# Design review: an antibody Fv against a DUF2950 protein

The target is the DUF2950 domain-containing protein from *Thiocapsa* sp. KS1.

Target sequence: MGPLVDDAIEEGYEVGDDGEGRRPYHGYYFKILTAQGPSAPGGAKPYLEGGKLADGFGLLAWPASYGNSGIMSFQVNQRGLVYQADLGEDTAAVAEAIDAYDPGEGWEPVVD

Starting Fv, numbered sequentially along each chain: VH: QVQLQESGPGLVAPSQSLSITCTVSGFPLLLTIINWVRQPPGKGLEWLGMILYEDITAYNSALKSRLSISKDNSKSQVFLKMNSLHTDDTARYYCARAVREGALYWGQGTTVTVSS VL: DIVLTQSPASLSASVGETVTITCRASGNIDKYVAWYQQKQGKSPQLLVYYASNLADGVPSRFSGSGSGTQYSLKINSLQPDDFGSYYCQHTENFPYTFGGGTKLEIK

Structure prediction before any mutation:
């Protein structure tokens, strides 16, 4: 039983990319990334093949209320290294436009 | 420091189900990629699967029909469930965190014996 | 699924020797190889990731190399603490798989 993930998959994941209907978790919104971009190790590629996540999966997290619930946004894929970035006051708009795991310029690794 | 602690049933009868809990501390579970790996006595390592977000999973192809991985971020726990156990499922079961390029930092493991 | 073949399956060596363990993949894994050491009764410990990067705290006498389908772990100047089992793992695509292991014993 995983209602948060099930809701995200059924409500918006396969239908569209907008943030309408997202529910924050601990002050953050989350989005599944179904591809990686050119800055990712291995270069750009889709994660979906035949409608399923075959070669990877990613996650993007951003503050639901920039400056109040958090500053940094985060991304990670199946290979485990978390990157962070301060996307600024336009964080929601920037995050909504991100559709791939792509830790390019501005993203720094989060190290233990 | 990140710590991973597995907790399981020890002894389970064949045909029953196995449930193992991995408790994660020292790092937010929500952003943590957890893998499950097992090792039968005296044998090598077998990858079972991984989970990123609650239901975003990948599984060992041969075991996929019997496996389910889930997590509860509020409790910092990841769960492995395996149905229809056989004596060949006797093994030490590890949870492990992916850290760089899919490489793993391992928990201590928990031994599950499948026997009548 | 990609199969990893490790060789040798077992190896005896003396302290001070240099040994090499190999891992051959049934398909290209683009350096997505990790190496682990496992001592009797203990959990595996990460030695090398992405074919050649040493994990934190791993002595420089360990090194990894390779590309494509052929990878190696080299241990220079063996120490008593180096005896145990070694495993490679690929993380190129799902499912991930492990090599069969190499047991390194003191001669």
């Amino acid at each position: 039983m995983g209602p948060l993930v099930d809701d995200a998959i059924e409500e918006g994941y396969e239908v569209g990319d907008d943030g309408e209907g997202r529910r924050p978790y601990h002050g953050y919104y989350f989005k599944i990334l179904t591809a990686q971009g050119p800055s990712a190790p291995g270069g750009a590629k889709p994660y979906l093949e035949g409608g399923k996540l075959a070669d990877g999966f990613g996650l993007l997290a951003w503050p639901a209320s920039y400056g109040n619930s958090g500053i940094m946004s985060f991304q990670v894929n199946q290979r485990g290294l978390v990157y962070q970035a301060d996307l600024g006051e336009d964080t929601a708009a920037v995050a909504e436009a991100i559709d791939a795991y792509d830790p390019g310029e501005g993203w720094e690794p989060v190290v233990d | 420091q990140v710590q991973l602690q597995e907790s399981g049933p020890g002894l389970v009868a064949p045909s029953q189900s196995l449930s193992i809990t991995c408790t994660v501390s020292g790092f937010p579970l929500l952003l943590t990629i957890i893998n499950w790996v097992r090792q039968p006595p005296g044998k090598g390592l077998e990858w079972l699967g991984m989970i990123l977000y609650e239901d975003i999973t990948a599984y060992n192809s041969a075991l996929k029909s019997r496996l389910s991985i889930s997590k509860d971020n509020s409790k910092s726990q990841v769960f492995l469930k395996m149905n229809s156990l056989h004596t060949d499922d006797t093994a030490r079961y590890y949870c492990a965190r992916a850290v760089r390029e899919g490489a793993l930092y391992w928990g201590q493991g928990t031994t599950v014996t499948v026997s009548s | 699924d990609i199969v990893l073949t490790q060789s040798p399956a077992s190896l005896s060596a003396s302290v001070g020797e240099t040994v090499t363990i190999t891992c051959r993949a049934s398909g290209n894994i683009d350096k997505y190889v990790a190496w682990y050491q496992q001592k009797q009764g203990k959990s595996p410990q990460l030695l090398v990731y992405y074919a050649s990067n040493l994990a934190d705290g791993v002595p420089s006498r360990f090194s990894g190399s390779g590309s494509g389908t052929q990878y190696s772990l080299k241990i220079n100047s063996l120490q008593p603490d180096d005896f145990g089992s070694y495993y490679c793992q690929h993380t190129e695509n799902f499912p991930y798989t492990f090599g069969g292991g190499t047991k390194l014993e003191i001669k």

All structures and outcomes here are computed predictions, with no experimental test behind them.

## 1. Heavy I56L

With heavy I56L, the modelled interaction gets stronger, and this variant becomes the baseline. Isoleucine packs against target Ile32, Leu53 and Phe57. Leucine keeps Ile32 and Phe57, while heavy Leu52 gains target Val76. Moving the side-chain branch away from the backbone may help CDR-H2 settle onto this hydrophobic patch.

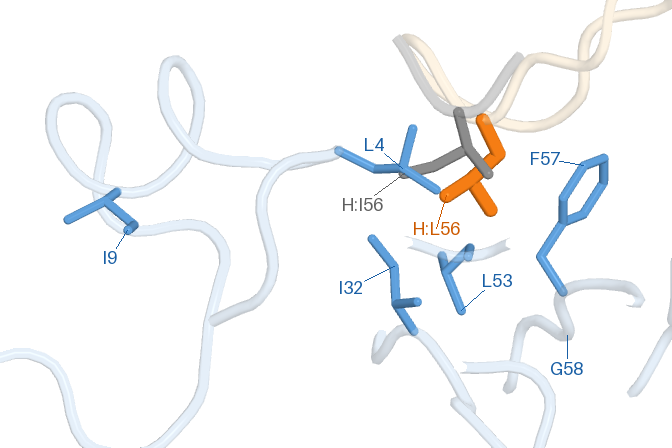
Heavy I56L near target Ile32, Leu53 and Phe57, with the old side chain gray, the new one orange and target residues blue. The close-ups each come from a single predicted structure, whose polar contacts are dashed; a bond that most other predictions lack is treated as absent in the text.

## 2. Heavy E54F and L56M

Heavy E54F with L56M is strongly disfavored by the calculation. Heavy Glu54 has no stable contact in the baseline, whereas Leu56 rests on target Ile32 and Phe57. The variant cannot be placed reliably, so contacts do not reveal which substitution is responsible.

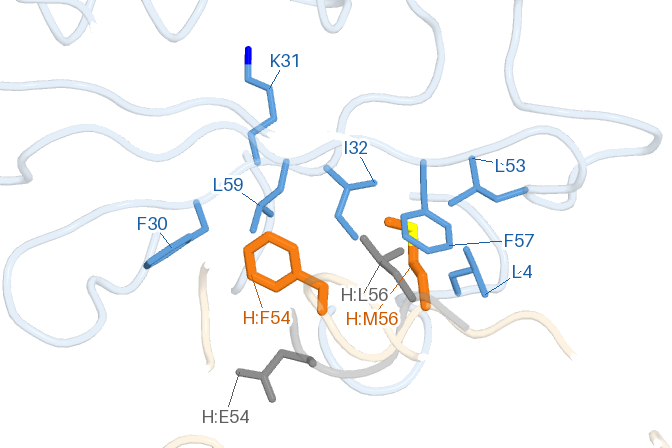
Heavy E54F and L56M overlaid on the baseline pose, near target Phe30, Ile32 and Phe57.

## 3. Light F94V

Light F94V is predicted to be severely damaging. The phenylalanine lies against target Phe57 and Gln78, and with valine the binding geometry becomes uncertain. Valine is probably too short to cover the same surface.

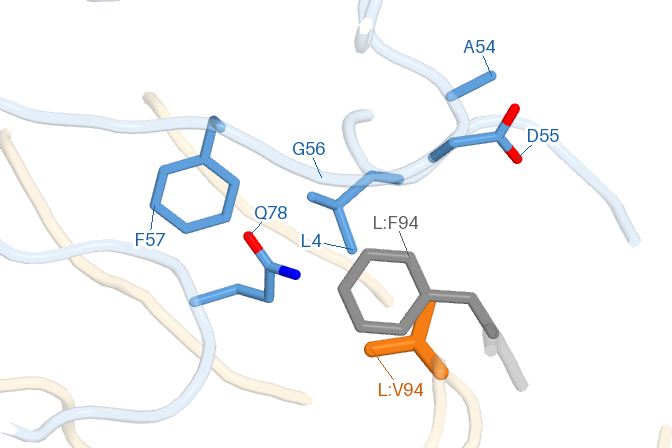
Light F94V beside target Gly56, Phe57 and Gln78.

## 4. Heavy Y53F and E101D

The variant combining heavy Y53F and E101D outperforms the baseline in silico, and both substitutions are kept. Heavy Phe53 retains target Phe30 and Leu59 and trades Ile32 for Tyr13. Heavy Asp101 preserves the glutamate's main-chain hydrogen bond to the backbone of target Arg79.

Elsewhere, heavy Leu56 gains target Leu59 and heavy Arg100 gains target Leu81, although heavy Phe27 leaves target Val82. A ring without a hydroxyl may suit its largely nonpolar surroundings, but neither substitution can be credited alone.

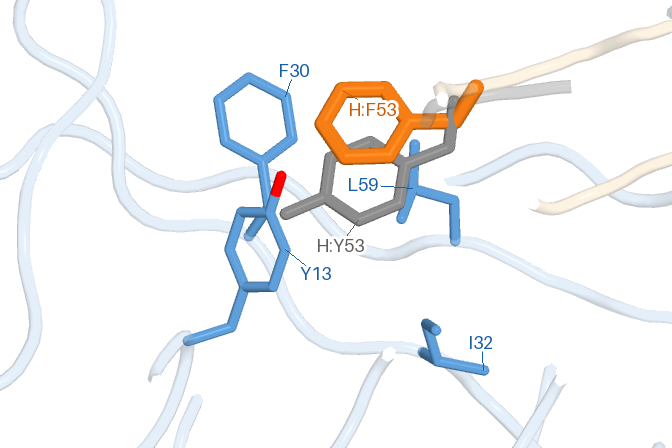
Heavy Y53F among target Tyr13, Phe30, Ile32 and Leu59.

## 5. Heavy L52R and light Y32P

Pairing heavy L52R with light Y32P makes the modelled interaction much weaker. In the baseline, heavy Leu52 sits among target Phe57, Leu59 and Val76, and light Tyr32 both packs against and hydrogen-bonds to target Arg79. No dependable arrangement emerges for the variant. A buried charge and a proline-distorted loop are both plausible causes.

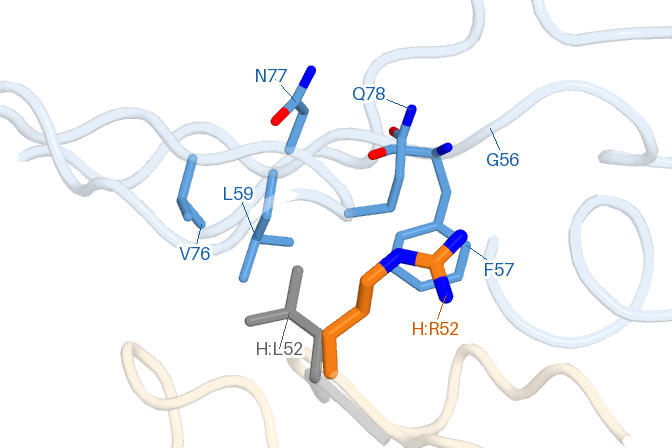
Heavy L52R overlaid on the baseline pose, near target Phe57, Leu59 and Val76.

## 6. Heavy R100Y

Heavy R100Y is predicted to be tolerated, without a gain that would change the baseline. Arginine packs against target Leu81, while tyrosine only grazes Arg79, Gly80 and Leu81. Heavy Asp101 also loses its backbone bond to target Arg79. The contacts do not explain why these losses cost so little.

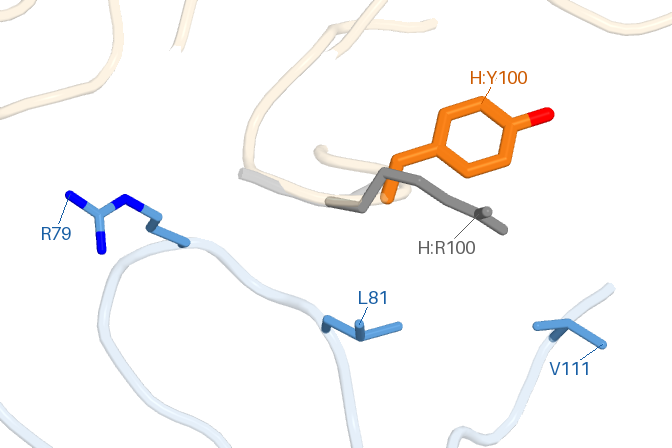
Heavy R100Y near target Arg79, Leu81 and Val111.

## 7. Heavy L31F

By the score, heavy L31F is inferior to the baseline. Phenylalanine keeps leucine's contacts with target Phe74 and Val82 and adds Ala61. Despite that extra reach, a rigid ring may fit this site awkwardly.

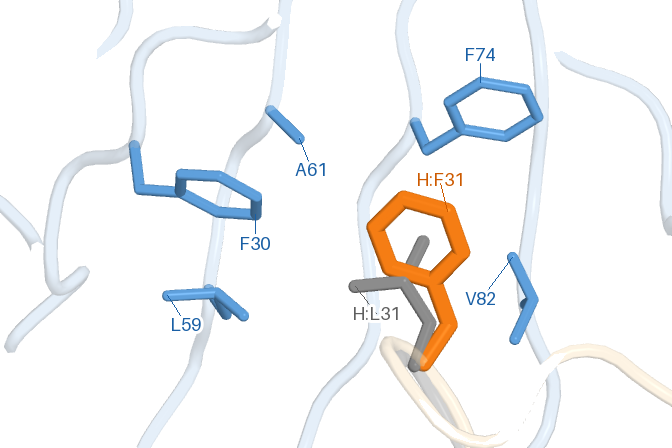
Heavy L31F beside target Ala61, Phe74 and Val82.

## 8. Heavy E54W and T57R

Together, heavy E54W and T57R underperform badly in silico. Heavy Glu54 only brushes target Glu11 and Tyr13, whereas tryptophan lies against Gly12 and Tyr13. Heavy position 57 stays marginal with either side chain.

The Fv shifts, separating heavy Met50, Leu56 and Arg100 from target Gln78, Leu59 and Leu81, respectively. New packing at the edge appears to come at the expense of established contacts.

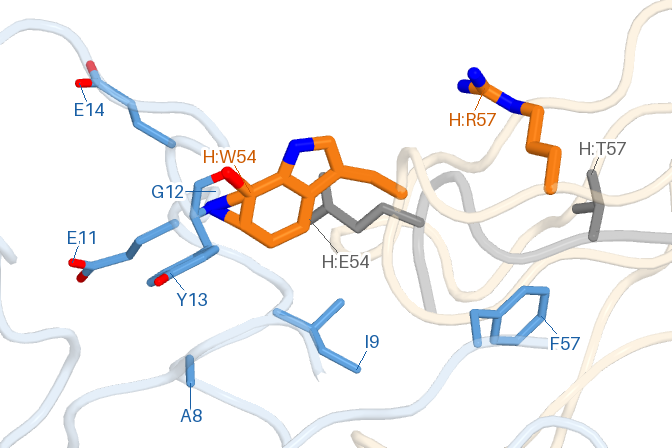
Heavy E54W and T57R with target Glu11, Gly12, Tyr13 and Phe57.

## 9. Light Y32L

Light Y32L leaves the modelled interaction about the same and is not kept. Leucine still packs against target Arg79 but cannot make tyrosine's hydrogen bond, and light Glu92 loses its salt bridge to that arginine. Packing may matter more here than these polar links, though a new contact between heavy Phe53 and target Ile9 could compensate.

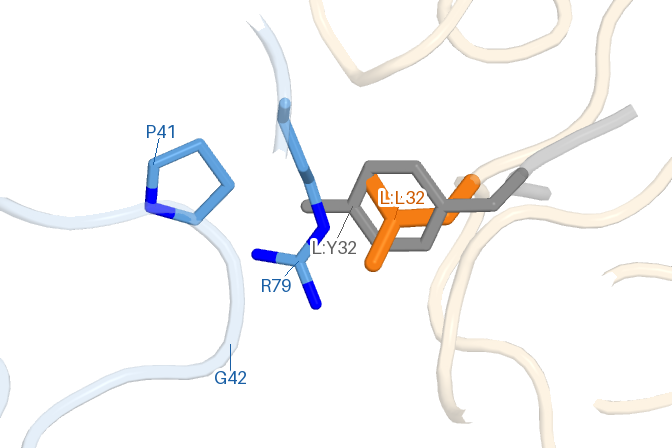
Light Y32L near target Pro41, Gly42 and Arg79.

## 10. Heavy L56I

The calculation disfavors heavy L56I, a return to the starting residue. In this baseline, leucine reaches target Leu4, Ile32, Phe57 and Leu59, while isoleucine holds only Ile32 and Phe57. As in variant 1, shape seems to decide between two equally sized hydrophobic side chains.

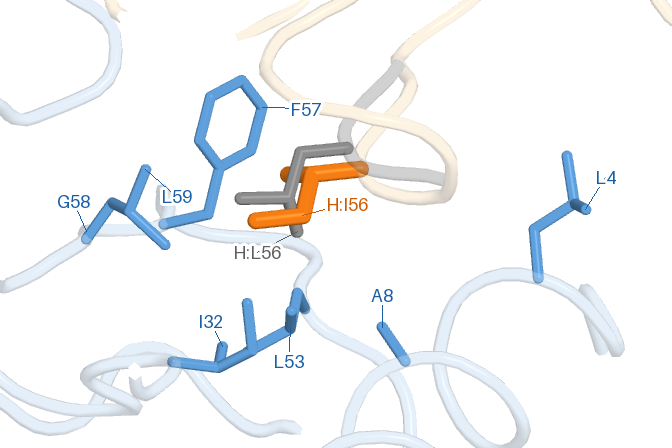
Heavy L56I among target Leu4, Ile32, Phe57 and Leu59.

## 11. Heavy L31M

Heavy L31M is roughly level with the baseline by the score and is not adopted. Methionine keeps target Phe74, gives up Val82 and adds Leu59, Ala61, Gln75 and Val76. Its flexibility may let it fit where phenylalanine struggles, but the wider reach brings no predicted benefit.

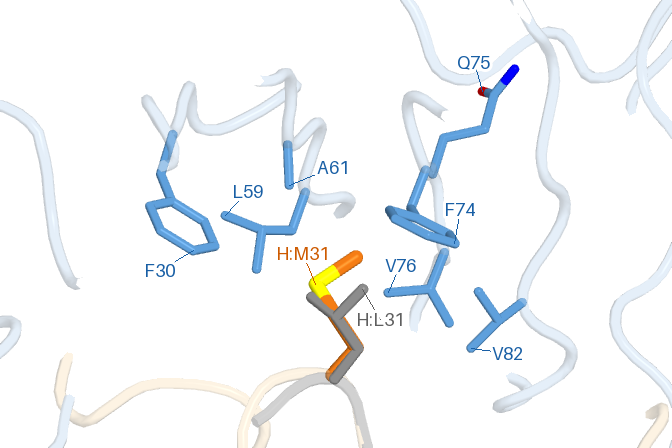
Heavy L31M with target Leu59, Ala61, Phe74, Val76 and Val82.

## 12. Heavy R100G

The modelled interaction gets weaker with heavy R100G. The contact with target Leu81 disappears, the Fv moves, and heavy Asp101 loses its backbone bond to target Arg79. The tolerated tyrosine also loses that bond, so missing side-chain bulk or a looser CDR-H3 is the likelier cause.

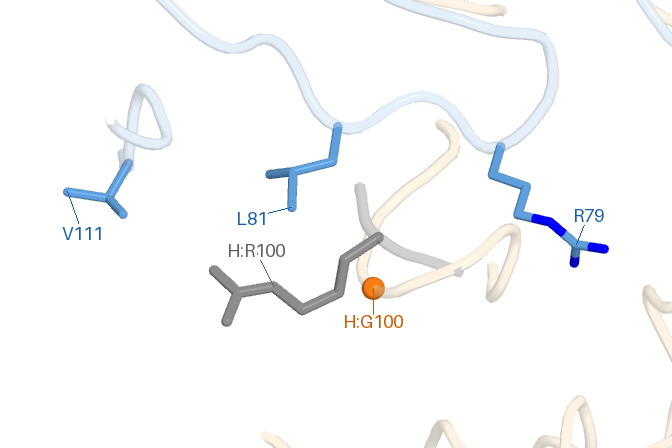
Heavy R100G near target Arg79, Leu81 and Val111.

## 13. Light Y32F

Light Y32F is predicted to be advantageous and joins the baseline. Phenylalanine gives up the hydrogen bond to target Arg79, stays packed against it, and also meets target Pro41 and Gly42. The light Glu92 salt bridge is lost, as in variant 9. The plain ring seems to span the arginine and the neighboring loop better than tyrosine or leucine.

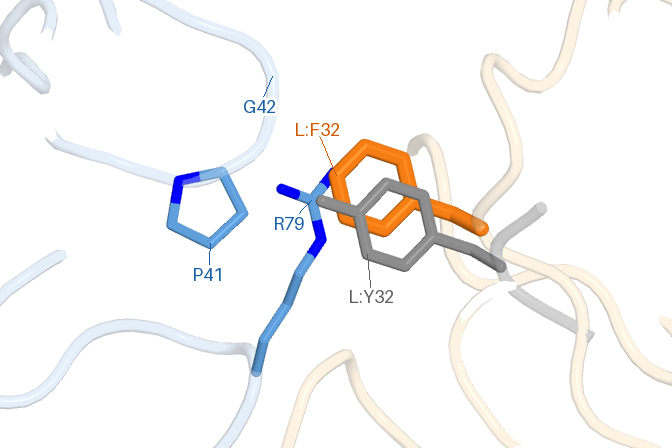
Light Y32F beside target Pro41, Gly42 and Arg79.

## 14. Heavy F53Y and light F32G

Heavy F53Y plus light F32G is far inferior by the score. Heavy Tyr53 keeps target Phe30 and Leu59 and adds packing and a hydrogen bond with Tyr13. Light Gly32 loses all of the ring's contacts. The Fv shifts, restoring light Glu92's salt bridge to target Arg79 but breaking heavy Asp101's backbone bond. Removal of the light-chain ring is the likelier problem, although it is not tested alone.

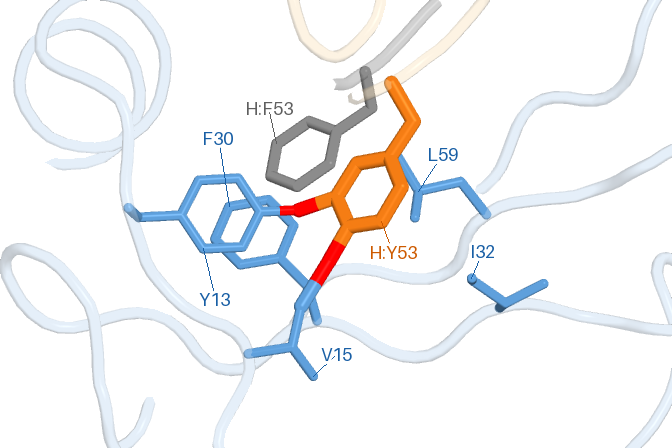
Heavy F53Y among target Tyr13, Phe30 and Leu59.

## 15. Heavy L30I and I33V

Heavy L30I with I33V is favored by the calculation, and both enter the baseline. Heavy Ile30 keeps target Tyr25 and Phe30 and adds Ile9, while the smaller heavy Val33 retains target Gln78 and Gly80.

As the Fv repositions, heavy Phe27, Pro28 and Met50 pick up target Val82, Ile9 and Gln78, respectively. The pair may seat CDR-H1 more snugly, but their separate contributions are unknown.

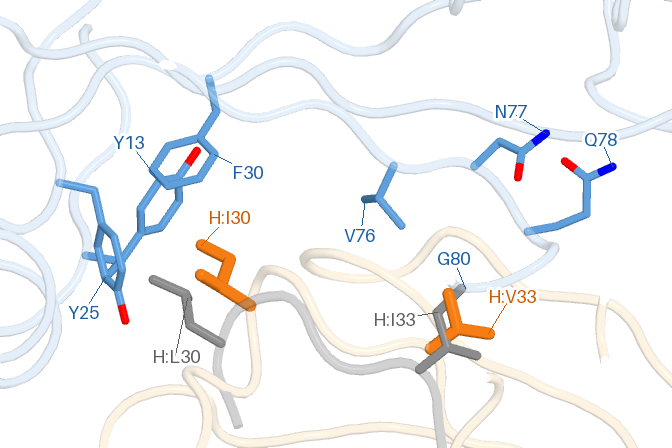
Heavy L30I and I33V with target Tyr25, Phe30, Gln78 and Gly80.

## 16. Heavy A98L and light D30E

Combining heavy A98L and light D30E is predicted to be highly damaging. Both original residues only skim the target, whereas heavy Leu98 packs against target Gly80 and light Glu30 against target Arg79. The Fv shifts, and heavy Arg100 gains a salt bridge to target Asp112.

However, heavy Phe27, Pro28 and Ile30 lose target Val82, Ile9 and Phe30, respectively. Added bulk near the target's Arg79 loop may lever CDR-H1 out of place.

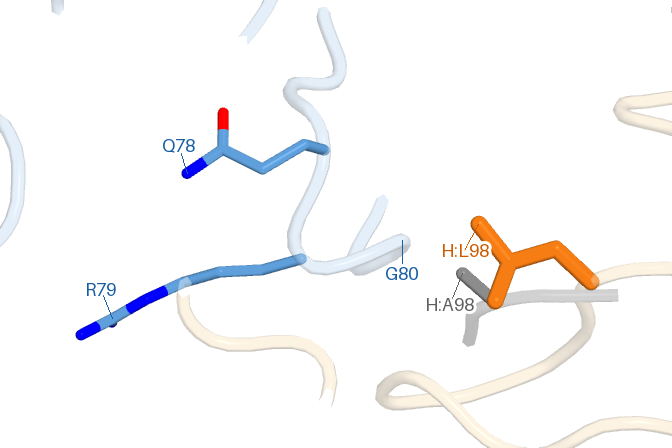
Heavy A98L beside target Gln78, Arg79 and Gly80.

## 17. Heavy L31Q and L56W

With heavy L31Q and L56W, the variant underperforms by a wide margin in silico. Heavy Gln31 keeps target Phe74 but swaps Val82 for Val110. Heavy Trp56 keeps target Ile32, loses Phe57 and reaches Pro3, Val5 and Leu59. The Fv moves, and heavy Phe27, Pro28 and Ile30 each lose a partner. Either a polar amide in a hydrophobic site or the bulky indole could be responsible.

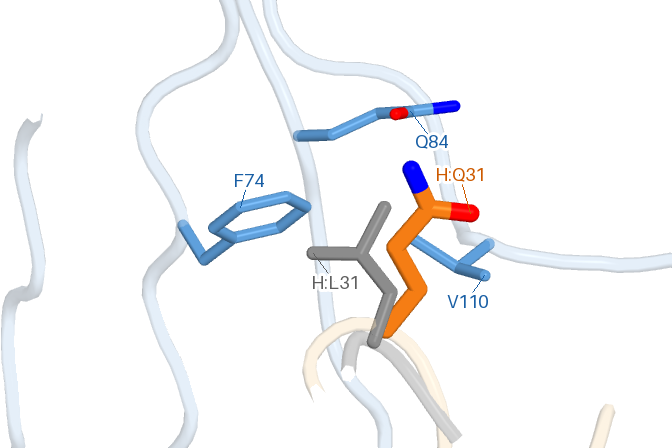
Heavy L31Q near target Phe74, Gln84 and Val110, with the baseline binder overlaid on the variant's pose.

## The final design

Variant 15 is the best overall, carrying heavy L30I, I33V, Y53F, I56L and E101D with light Y32F. It is far superior to the start by the score, and its interface is predicted with confidence.

Final Fv: VH: QVQLQESGPGLVAPSQSLSITCTVSGFPLILTVINWVRQPPGKGLEWLGMILFEDLTAYNSALKSRLSISKDNSKSQVFLKMNSLHTDDTARYYCARAVRDGALYWGQGTTVTVSS VL: DIVLTQSPASLSASVGETVTITCRASGNIDKFVAWYQQKQGKSPQLLVYYASNLADGVPSRFSGSGSGTQYSLKINSLQPDDFGSYYCQHTENFPYTFGGGTKLEIK

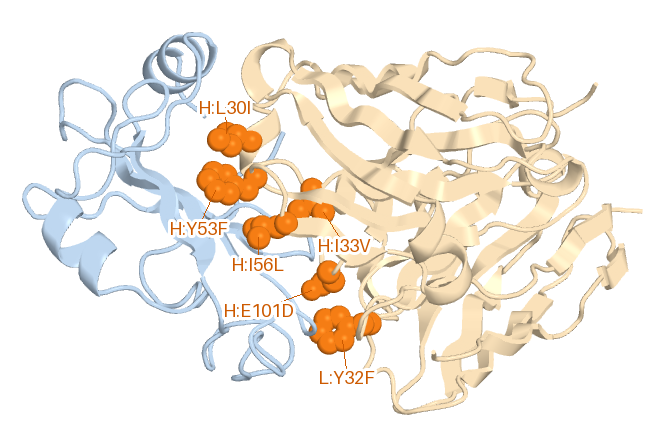
The final complex, with the target pale blue, the binder pale orange and side chains that differ from the start as orange spheres.

## What this target wants from a binder

The predictions favor closely fitted hydrophobic side chains over target Phe30, Ile32, Phe57, Leu59, Phe74 and Val82. On the heavy chain, that means leucine at 52 and 56, leucine or methionine at 31, and, on evidence from paired substitutions, Phe53 and Ile30 with Val33.

Around target Arg79, they favor backbone hydrogen bonds from heavy Asp101 and Gly102 and light Thr91 and Glu92, flanked by the aromatic rings of light Phe32 and Phe94. Heavy position 100 does best with a substantial side chain near target Leu81. Heavy Arg97 forms a salt bridge with target Asp112, though no variant probes it.

The calculations argue against shrinking light Phe94, placing glycine at heavy 100, or using phenylalanine at heavy 31 or isoleucine at heavy 56. Paired variants also suggest caution with charge at heavy 52 and added bulk at heavy 54, 56 or 98.